Side-chain changes in a minibinder against an Eggerthia catenaformis protein

The starting design was a 73-residue minibinder that laid its first helix and the edge of its sheet against the type I restriction enzyme R protein N-terminal domain-containing protein of Eggerthia catenaformis. All structures and outcomes here were computed, and none has been verified by experiment.

Target sequence: MINEKKDLEDIIGLSLDKLYEKDIYLIKAGENIKKPINADVLHNSERSIVHMFAYYFEELYKEKYKDHNLNIDVEYNRNLYDIKRLGEDCIIPDFIFHERGKNKNNILVIEFKTWWNSEQAEDKEKIKKLCEEKEYQYQYGASIIFGKSREEVDIKWYPFDE

Starting binder: MILRIRYNFKKDGEERVLNFTLYAKDNEELGFFMHQGFLFAKALKKNGVFKGLKLIITKDGETSEISLKAEDF

Co-folded model of the target and the binder:
């Protein structure tokens, strides 16, 4: 059963290890944009990185744990999912690990940034709301900034130091 | 949106180039084409001929460029 912070730290760490080992071209593509003309090109680079992280996270979860009740959902095409509100606004988390259709097994929420777009204040506020509001109450929340290398990845856990 | 992918490789001791032009209808299709292009580069690297690639993305008259070397794969 995966519900302790240490278990989540381990699977996140291994997922990042796989991402940087097997898919470094995604990191390099984001680093090597010589003329970033619009946010859509940068966003596609970030989305590809997050997608591969989520793939490895799910792969490791299914390999290491017998209980497969939990799901990973990532922000991608909004036409596929319309995430119901957190409070009065539509809030779309980048990555959630939860039991679909139930609010009692909300385990982990992650907001991602990259080194080229590393402002975390809004992400930290999103995570705070998802962890604290009664209808969601995620057990753990993290803000992750992808770095140019595995060693430069920054992970901050909710509650955040202010 | 227009995605141009230029692959640089070596064959029979000479530098060679392979070019693709792909037309993406939206950002989702662009991301898919970019990722497929990267997977092709990984396959080329396994054969030992691949030197690098350049992606050129044109959207609304504006152009972005991404360059990657064989060692990035």
């Amino acid at each position: 059963m995966i519900n302790e912070k240490k278990d989540l730290e381990d699977i996140i760490g291994l997922s990042l290890d796989k991402l940087y080992e097997k898919d470094i071209y995604l990191i390099k593509a984001g680093e090597n944009i010589k003329k970033p003309i619009n946010a859509d090109v940068l966003h596609n680079s970030e989305r590809s990185i997050v997608h591969m992280f989520a793939y490895y996270f799910e792969e490791l979860y299914k390999e290491k744990y017998k209980d497969h009740n939990l799901n990973i959902d990532v922000e991608y095409n909004r036409n596929l999912y319309d995430i119901k509100r957190l409070g009065e606004d539509c809030i779309i988390p980048d990555f959630i690990f939860h039991e679909r259709g139930k609010n009692k097994n909300n385990i982990l929420v992650i907001e991602f940034k990259t080194w080229w777009n590393s402002e975390q204040a809004e992400d930290k506020e999103k995570i705070k709301k998802l962890c604290e509001e009664k209808e969601y109450q995620y057990q753990y929340g993290a803000s992750i900034i992808f770095g140019k290398s595995r060693e430069e990845v920054d992970i901050k856990w909710y509650p955040f130091d202010e | 949106m227009i995605l141009r992918i230029r692959y640089n490789f070596k064959k029979d001791g000479e530098e060679r180039v392979l070019n693709f032009t792909l037309y993406a209808k939206d950002n989702e299709e662009l991301g898919f084409f970019m990722h497929q292009g990267f997977l092709f580069a990984k396959a080329l690297k396994k054969n030992g001929v691949f030197k690098g690639l350049k992606l050129i993305i044109t959207k609304d008259g504006e152009t972005s460029e991404i360059s990657l070397k064989a060692e990035d794969f």

On the binder's helix, N27 hydrogen-bonded to target D40, H35 touched target M52, and F38 covered target Y25, L26 and A29. In the sheet, binder K59 formed a salt bridge with target D40, while the fourth strand ran alongside target K28 to K34. The binder's tail rested on target Y25. Each mutant was compared with its parent, the best design up to that point.

R4K+E28D+G31F+S67D raised predicted affinity, and this mutant became the parent. Binder G31 had only grazed target N44, whereas F31 lay against target N44, R47, S48 and H51. Binder D28 formed a new salt bridge with target R47. Binder position 4 stayed out of contact, and D67 kept the backbone hydrogen bond to target N32. The added aromatic surface and charge pair were plausible causes, though neither was tested alone.

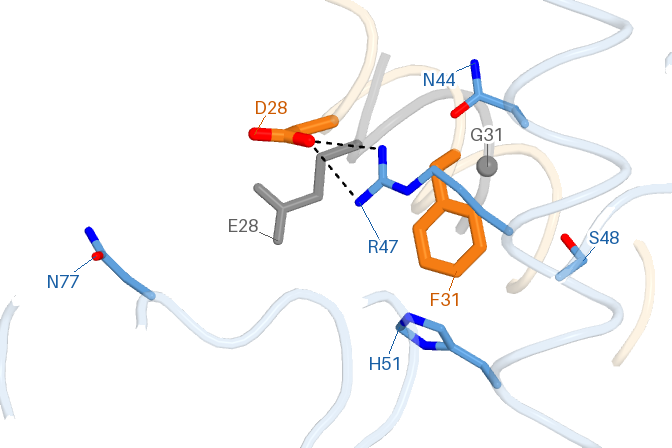
G31F and E28D near target N44, R47, S48 and H51, with old side chains gray, new ones orange and target residues blue. Here and below, any dashes link polar atoms that lie close in one sampled model; a bond that most other predictions lack is treated as absent in the text.

L39A+K59Y+S64A lowered predicted affinity. Binder Y59 still touched target D40 but could not replace the lysine's salt bridge. Binder A64 lacked the hydroxyl with which S64, in this parent, hydrogen-bonded to the backbone of target P36 and N38. Position 39 made no lasting contact either way, so the lost polar bonds were the likelier explanation.

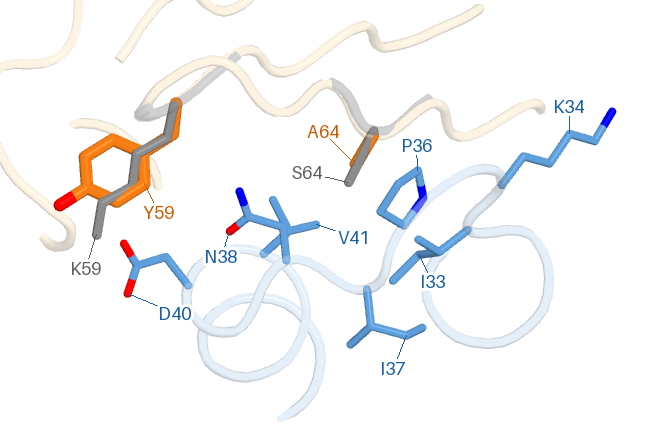
S64A and K59Y beside target P36, N38, D40 and V41.

K59H alone also gave a lower predicted affinity. The binder's salt bridge to target D40 became a hydrogen bond. Histidine is shorter than lysine and mostly uncharged, suggesting that this aspartate was better served by a full positive charge.

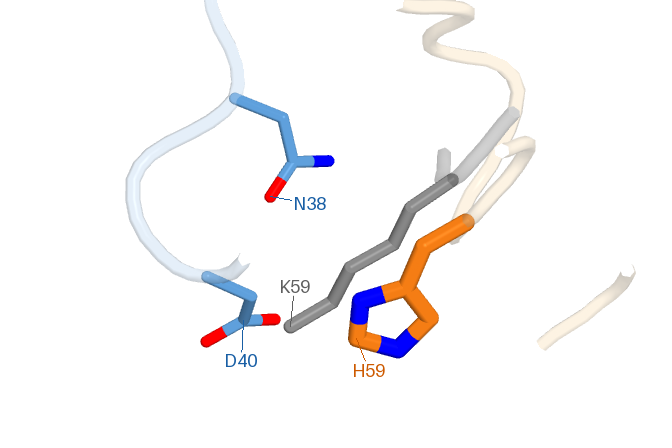
K59H beside target N38 and D40.

With F31N+E65K+D72N+F73E, predicted affinity fell sharply, and the binder could not be placed reliably. The changes removed two aromatic rings, binder F31 from the target helix around S48 and binder F73 from target Y25. Their polar replacements would cover those surfaces poorly, but the charge changes at 65 and 72 may also have contributed.

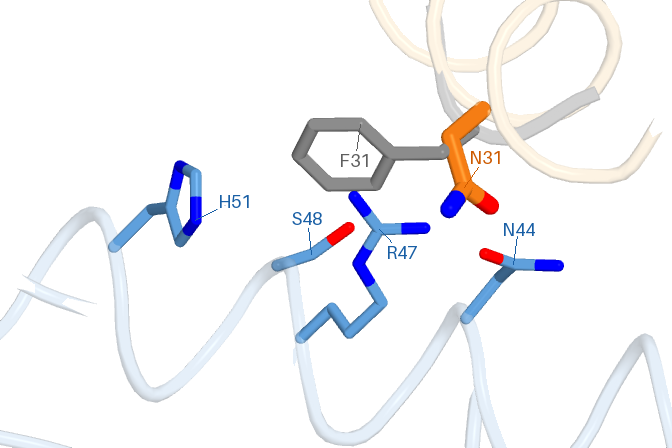
F31N, overlaid on the parent's pose, with target N44, R47, S48 and H51.

D28E+T63S+S64T+D67N was far lower in predicted affinity. Binder E28 kept the salt bridge to target R47, N67 kept the backbone bond to target N32, and position 63 remained peripheral. The clearest difference was binder T64, which leaned on target I33 and V41 instead of bonding to the backbone of target P36 and N38. Its extra methyl group may have turned the hydroxyl away.

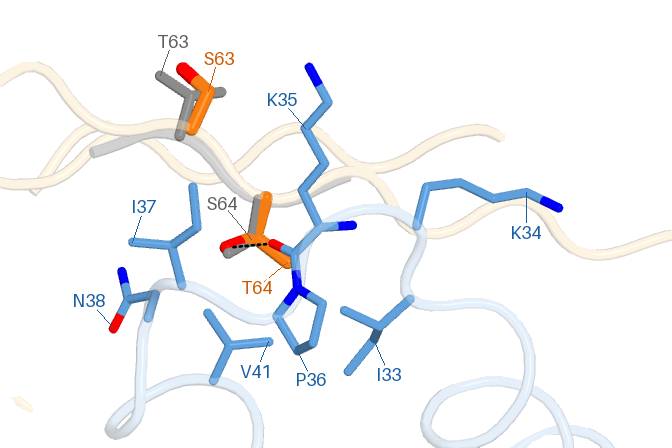
S64T and T63S near target I33, K35, P36, N38 and V41.

D72S reduced predicted affinity. Binder S72 retained both the backbone hydrogen bond to target Y25 and the contacts with target Y25 and K28, so the local contacts did not explain the result. Contacts shifted in both directions elsewhere, and the lost negative charge near target K28 may have mattered.

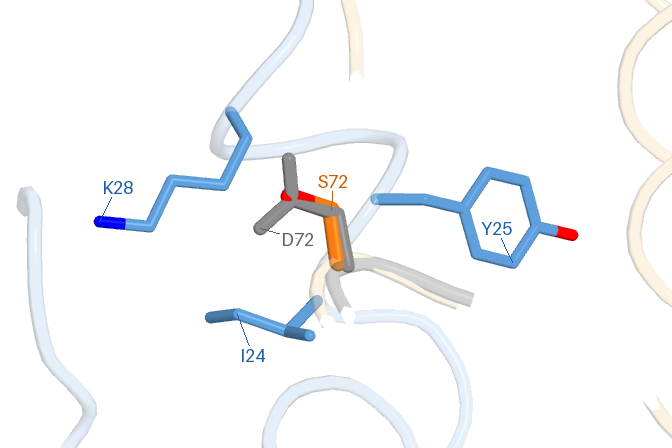
D72S with target I24, Y25 and K28.

N27K+D28Y+L68F produced a large drop in predicted affinity and left the binding position uncertain. In the parent, binder N27 hydrogen-bonded to target D40, binder D28 paired with target R47, and binder L68 sat against target K28 and A29. All three sites received larger side chains, and their effects could not be separated here.

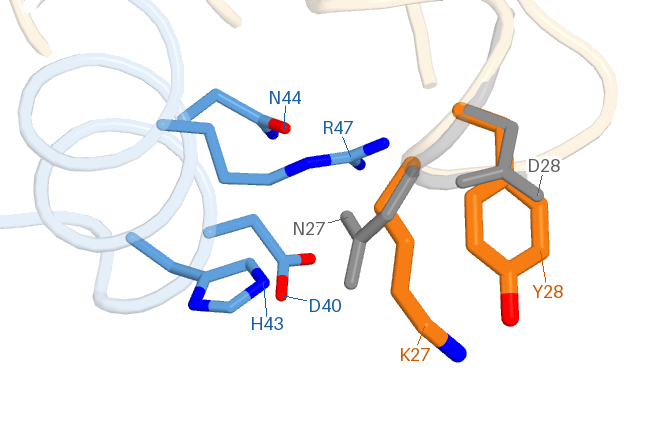
N27K and D28Y, superimposed on the parent's pose, near target D40, H43, N44 and R47.

For K42R, predicted affinity was lower. Binder R42 made the same salt bridge to target D23 and the same contact with target Y25 as the parent's lysine. The contacts offered no explanation, but conserving the charge was evidently not enough.

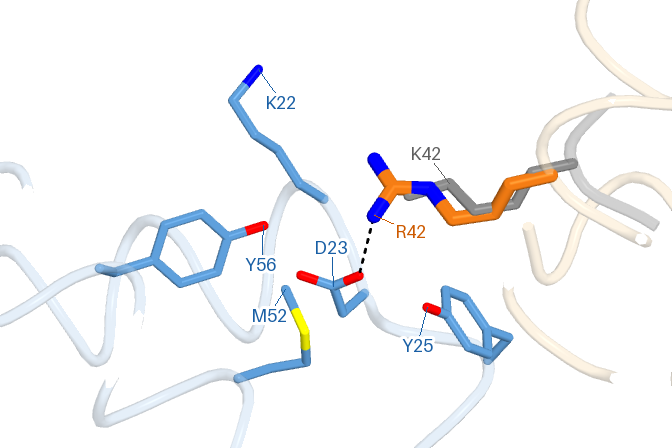
K42R near target K22, D23 and Y25.

F31L+T63R+E65D+E71A lowered predicted affinity greatly, with no dependable placement of the binder. Binder positions 63 and 71 had been marginal, and E65 had bonded to target K34 through its backbone while also resting against it. Leucine at binder 31 was hydrophobic but lacked the flat ring that had spanned target N44 to H51, one possible source of the loss.

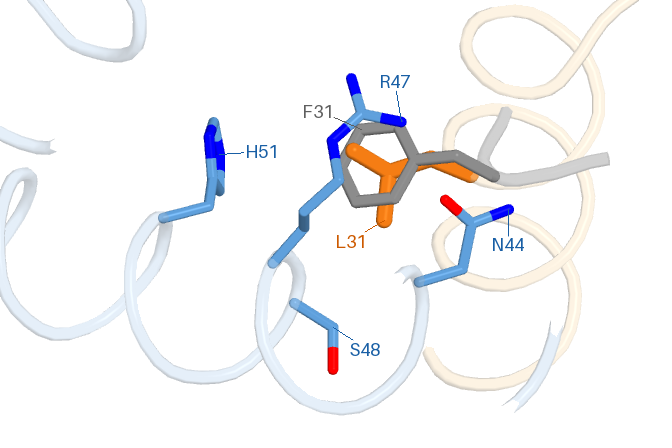
F31L facing target N44, R47, S48 and H51.

Under F31D+E62N+L68A+F73V, predicted affinity was again much lower and the complex poorly defined. Binder E62 had been peripheral, but the other changes shrank hydrophobic contacts at binder 31, 68 and 73 together. Any benefit to D31 from nearby target R47 was probably outweighed by the loss of buried surface.

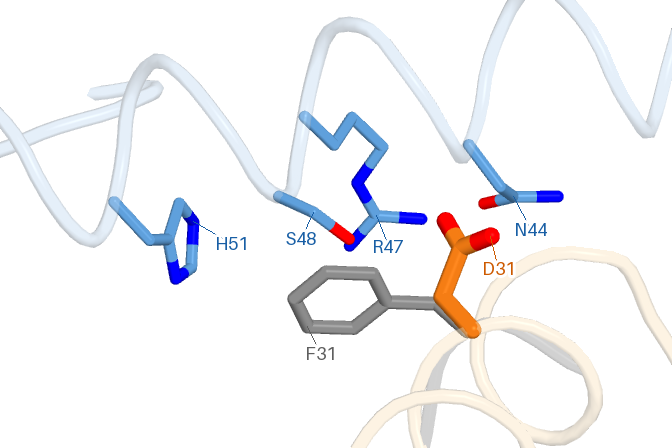
F31D, laid over the parent's pose, with target N44, R47, S48 and H51.

L68F by itself cut predicted affinity steeply, and the binder had no reliable position. Binder L68 had fitted against K28 and A29 on the face of a target helix. A rigid, larger ring was probably hard to accommodate so close to that helix, and this change alone could have accounted for the outcome of N27K+D28Y+L68F.

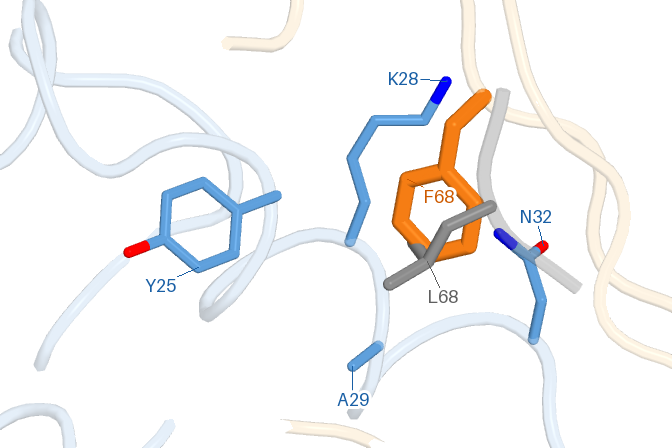
L68F against target Y25, K28, A29 and N32.

L53F gave a higher predicted affinity and was carried forward as the parent. Neither side chain at this position, on the binder's third strand, made lasting contact with the target. Elsewhere, binder H35 gained a hydrogen bond to target S48 and contact with target M52, while binder N27 and D67 lost their hydrogen bonds to target D40 and N32. The effect was presumably indirect, perhaps through the binder's internal packing.

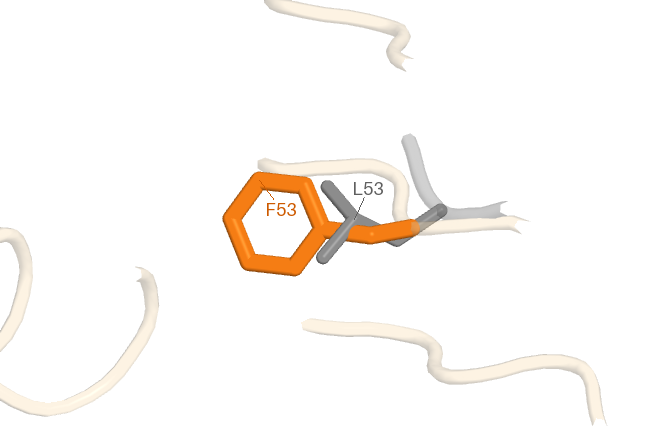
L53F, with no target residue near enough to be shown.

F38M+I57T+T63R+D67N led to a far lower predicted affinity and an unresolved binding position. Binder F38 had covered target Y25, L26 and A29, and binder I57 had touched target V41, so both sites lost hydrophobic bulk. Binder D67 had formed a salt bridge with target K34 in this parent, which neutral asparagine could not do. No single cause could be assigned.

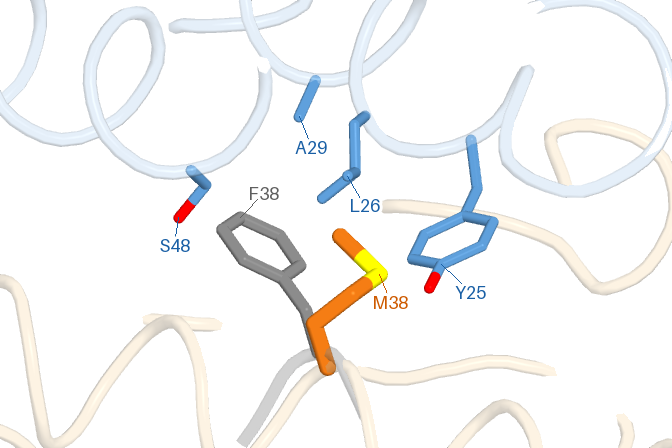
F38M, placed on the parent's pose, with target Y25, L26, A29 and S48.

F31Y+L39I+L68F+E71A reduced predicted affinity by a wide margin. Binder Y31 kept target N44, R47 and S48 but lost H51. Binder F68 kept target Y25 and A29 but lost K28 and N32, while positions 39 and 71 contributed little before or after. Because L68F had been costly alone, the result said little about tyrosine at 31.

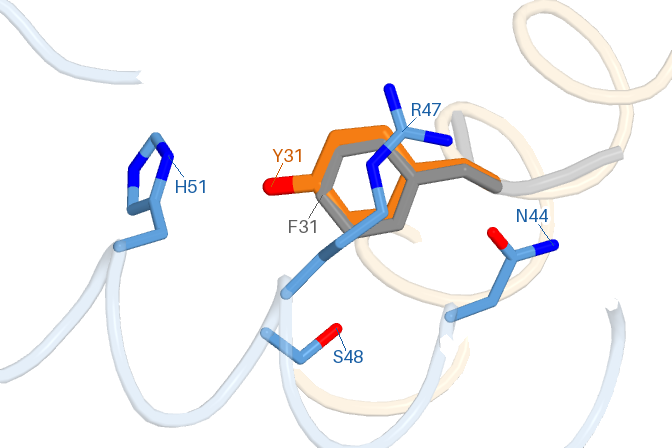
F31Y with target N44, R47, S48 and H51.

Predicted affinity for H35D+K42Q+L68F+D72H was much lower, and no trustworthy arrangement emerged. Besides carrying L68F, this mutant put a carboxylate where binder H35 had met target S48 and M52. It also removed the charge that paired binder K42 with target D23 and the acid at binder 72, beside target K28. Any of these could have contributed.

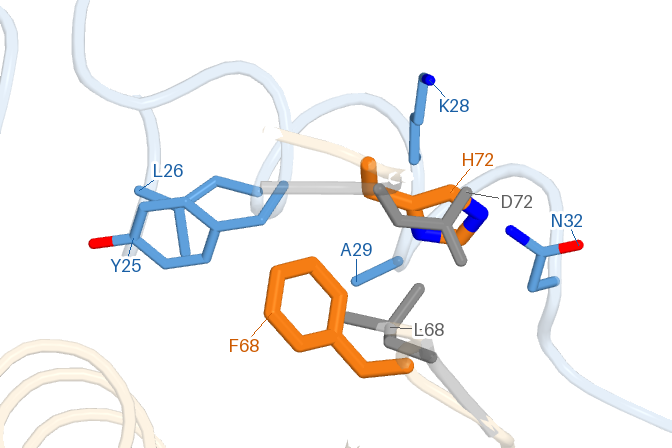
D72H and L68F, overlaid on the parent's pose, near target Y25, K28, A29 and N32.

L30F+K42L+K59G+D67E brought a steep decline in predicted affinity, leaving the binder's position in doubt. Binder L30 had only brushed target N44, and E67 preserved the charge that had faced target K34. The more likely cause was the joint loss of the salt bridges from binder K42 and K59 to target D23 and D40.

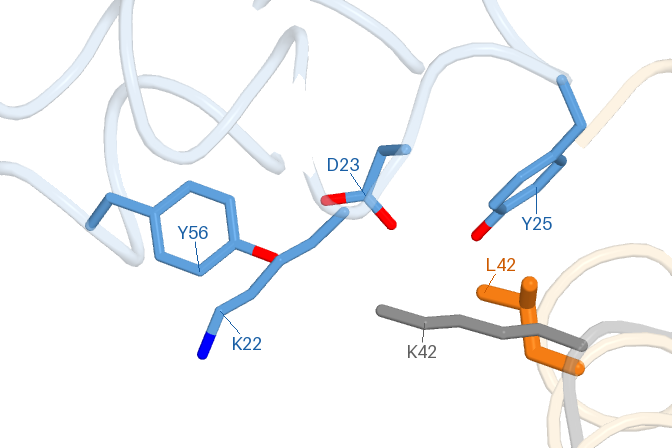
K42L, set on the parent's pose, near target K22, D23, Y25 and Y56.

K42E+E65A+L68F+E71D likewise had a far lower predicted affinity and no settled placement. Binder E42 would be expected to repel target D23, and binder A65 had less side chain to lay against target K34. Position 71 had made no lasting contact. The presence of L68F again obscured the cost of the other changes.

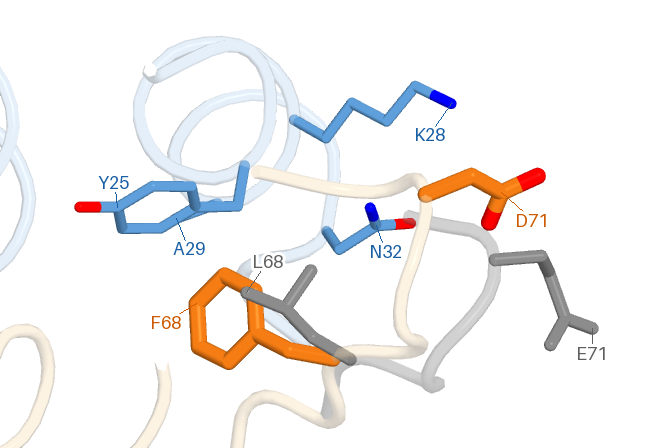
L68F and E71D, superimposed on the parent's pose, with target Y25, K28, A29 and N32.

H35M+K45H+T63E increased predicted affinity, making this mutant the parent. Binder M35 gave up the histidine's hydrogen bond to target S48, but still touched S48 and M52 and also reached target L26 and H51. A flexible, nonpolar side chain plausibly suited this partly hydrophobic surface. Binder position 45 stayed out of contact and 63 only skimmed target P36, so M35 was the likeliest contributor, although it was not introduced alone.

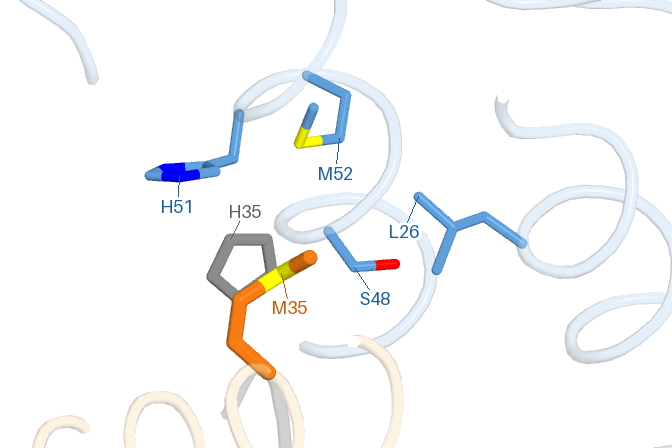
H35M among target L26, S48, H51 and M52.

M35E caused a large fall in predicted affinity. Binder E35 lost the contacts with target L26, H51 and M52 and only just reached target S48. Glutamate is similar to methionine in length, so the loss pointed to the cost of placing a charge against this nonpolar patch.

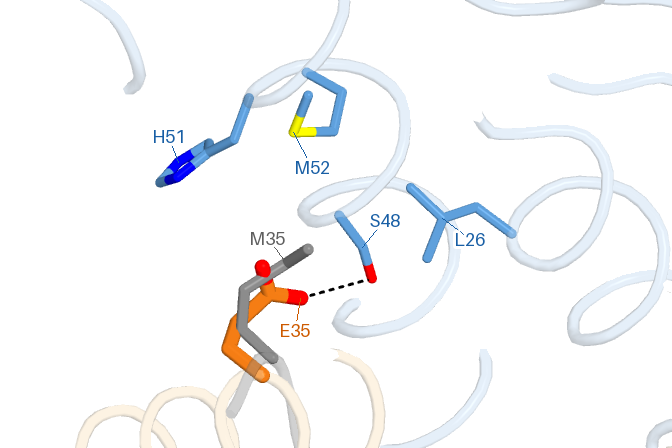
M35E beside target L26, S48, H51 and M52.

The best design overall carried R4K+E28D+G31F+H35M+K45H+L53F+T63E+S67D. Its predicted affinity was far higher than that of the starting design, and its interface was modelled with confidence.

Final binder: MILKIRYNFKKDGEERVLNFTLYAKDNDELFFFMMQGFLFAKALHKNGVFKGFKLIITKDGEESEIDLKAEDF

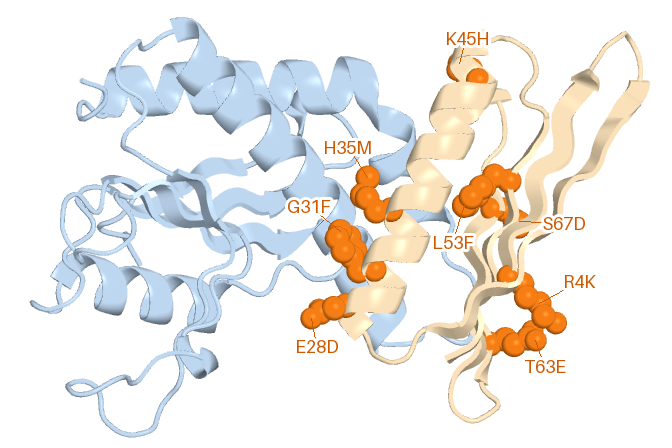
The whole final complex, with the target pale blue, the binder pale orange and side chains that differ from the start as orange spheres.

The predictions favored a nonpolar stripe along the binder's helix: phenylalanine at 31 against target N44, R47 and S48, methionine at 35 against target L26, H51 and M52, and phenylalanine at 38 over target Y25, L26 and A29. Around it they favored complementary charges, with binder lysines at 42 and 59 for target D23 and D40, and an acid at binder 28 for target R47. Along the sheet edge and tail, the preferred binder had serine at 64 for the backbone of target P36 and N38, leucine at 68 against target A29, aspartate at 72 near target K28, and phenylalanine at 73 on target Y25. Phenylalanine at binder 53 helped without touching the target.

Support was firmest where a change was tested alone. Those predictions argued most strongly against an acid at binder 35 and a phenylalanine at 68, and also against arginine at 42, histidine at 59 and serine at 72. The preferences at binder 28, 31, 38, 64 and 73 rested on grouped changes and modelled contacts, and were less certain.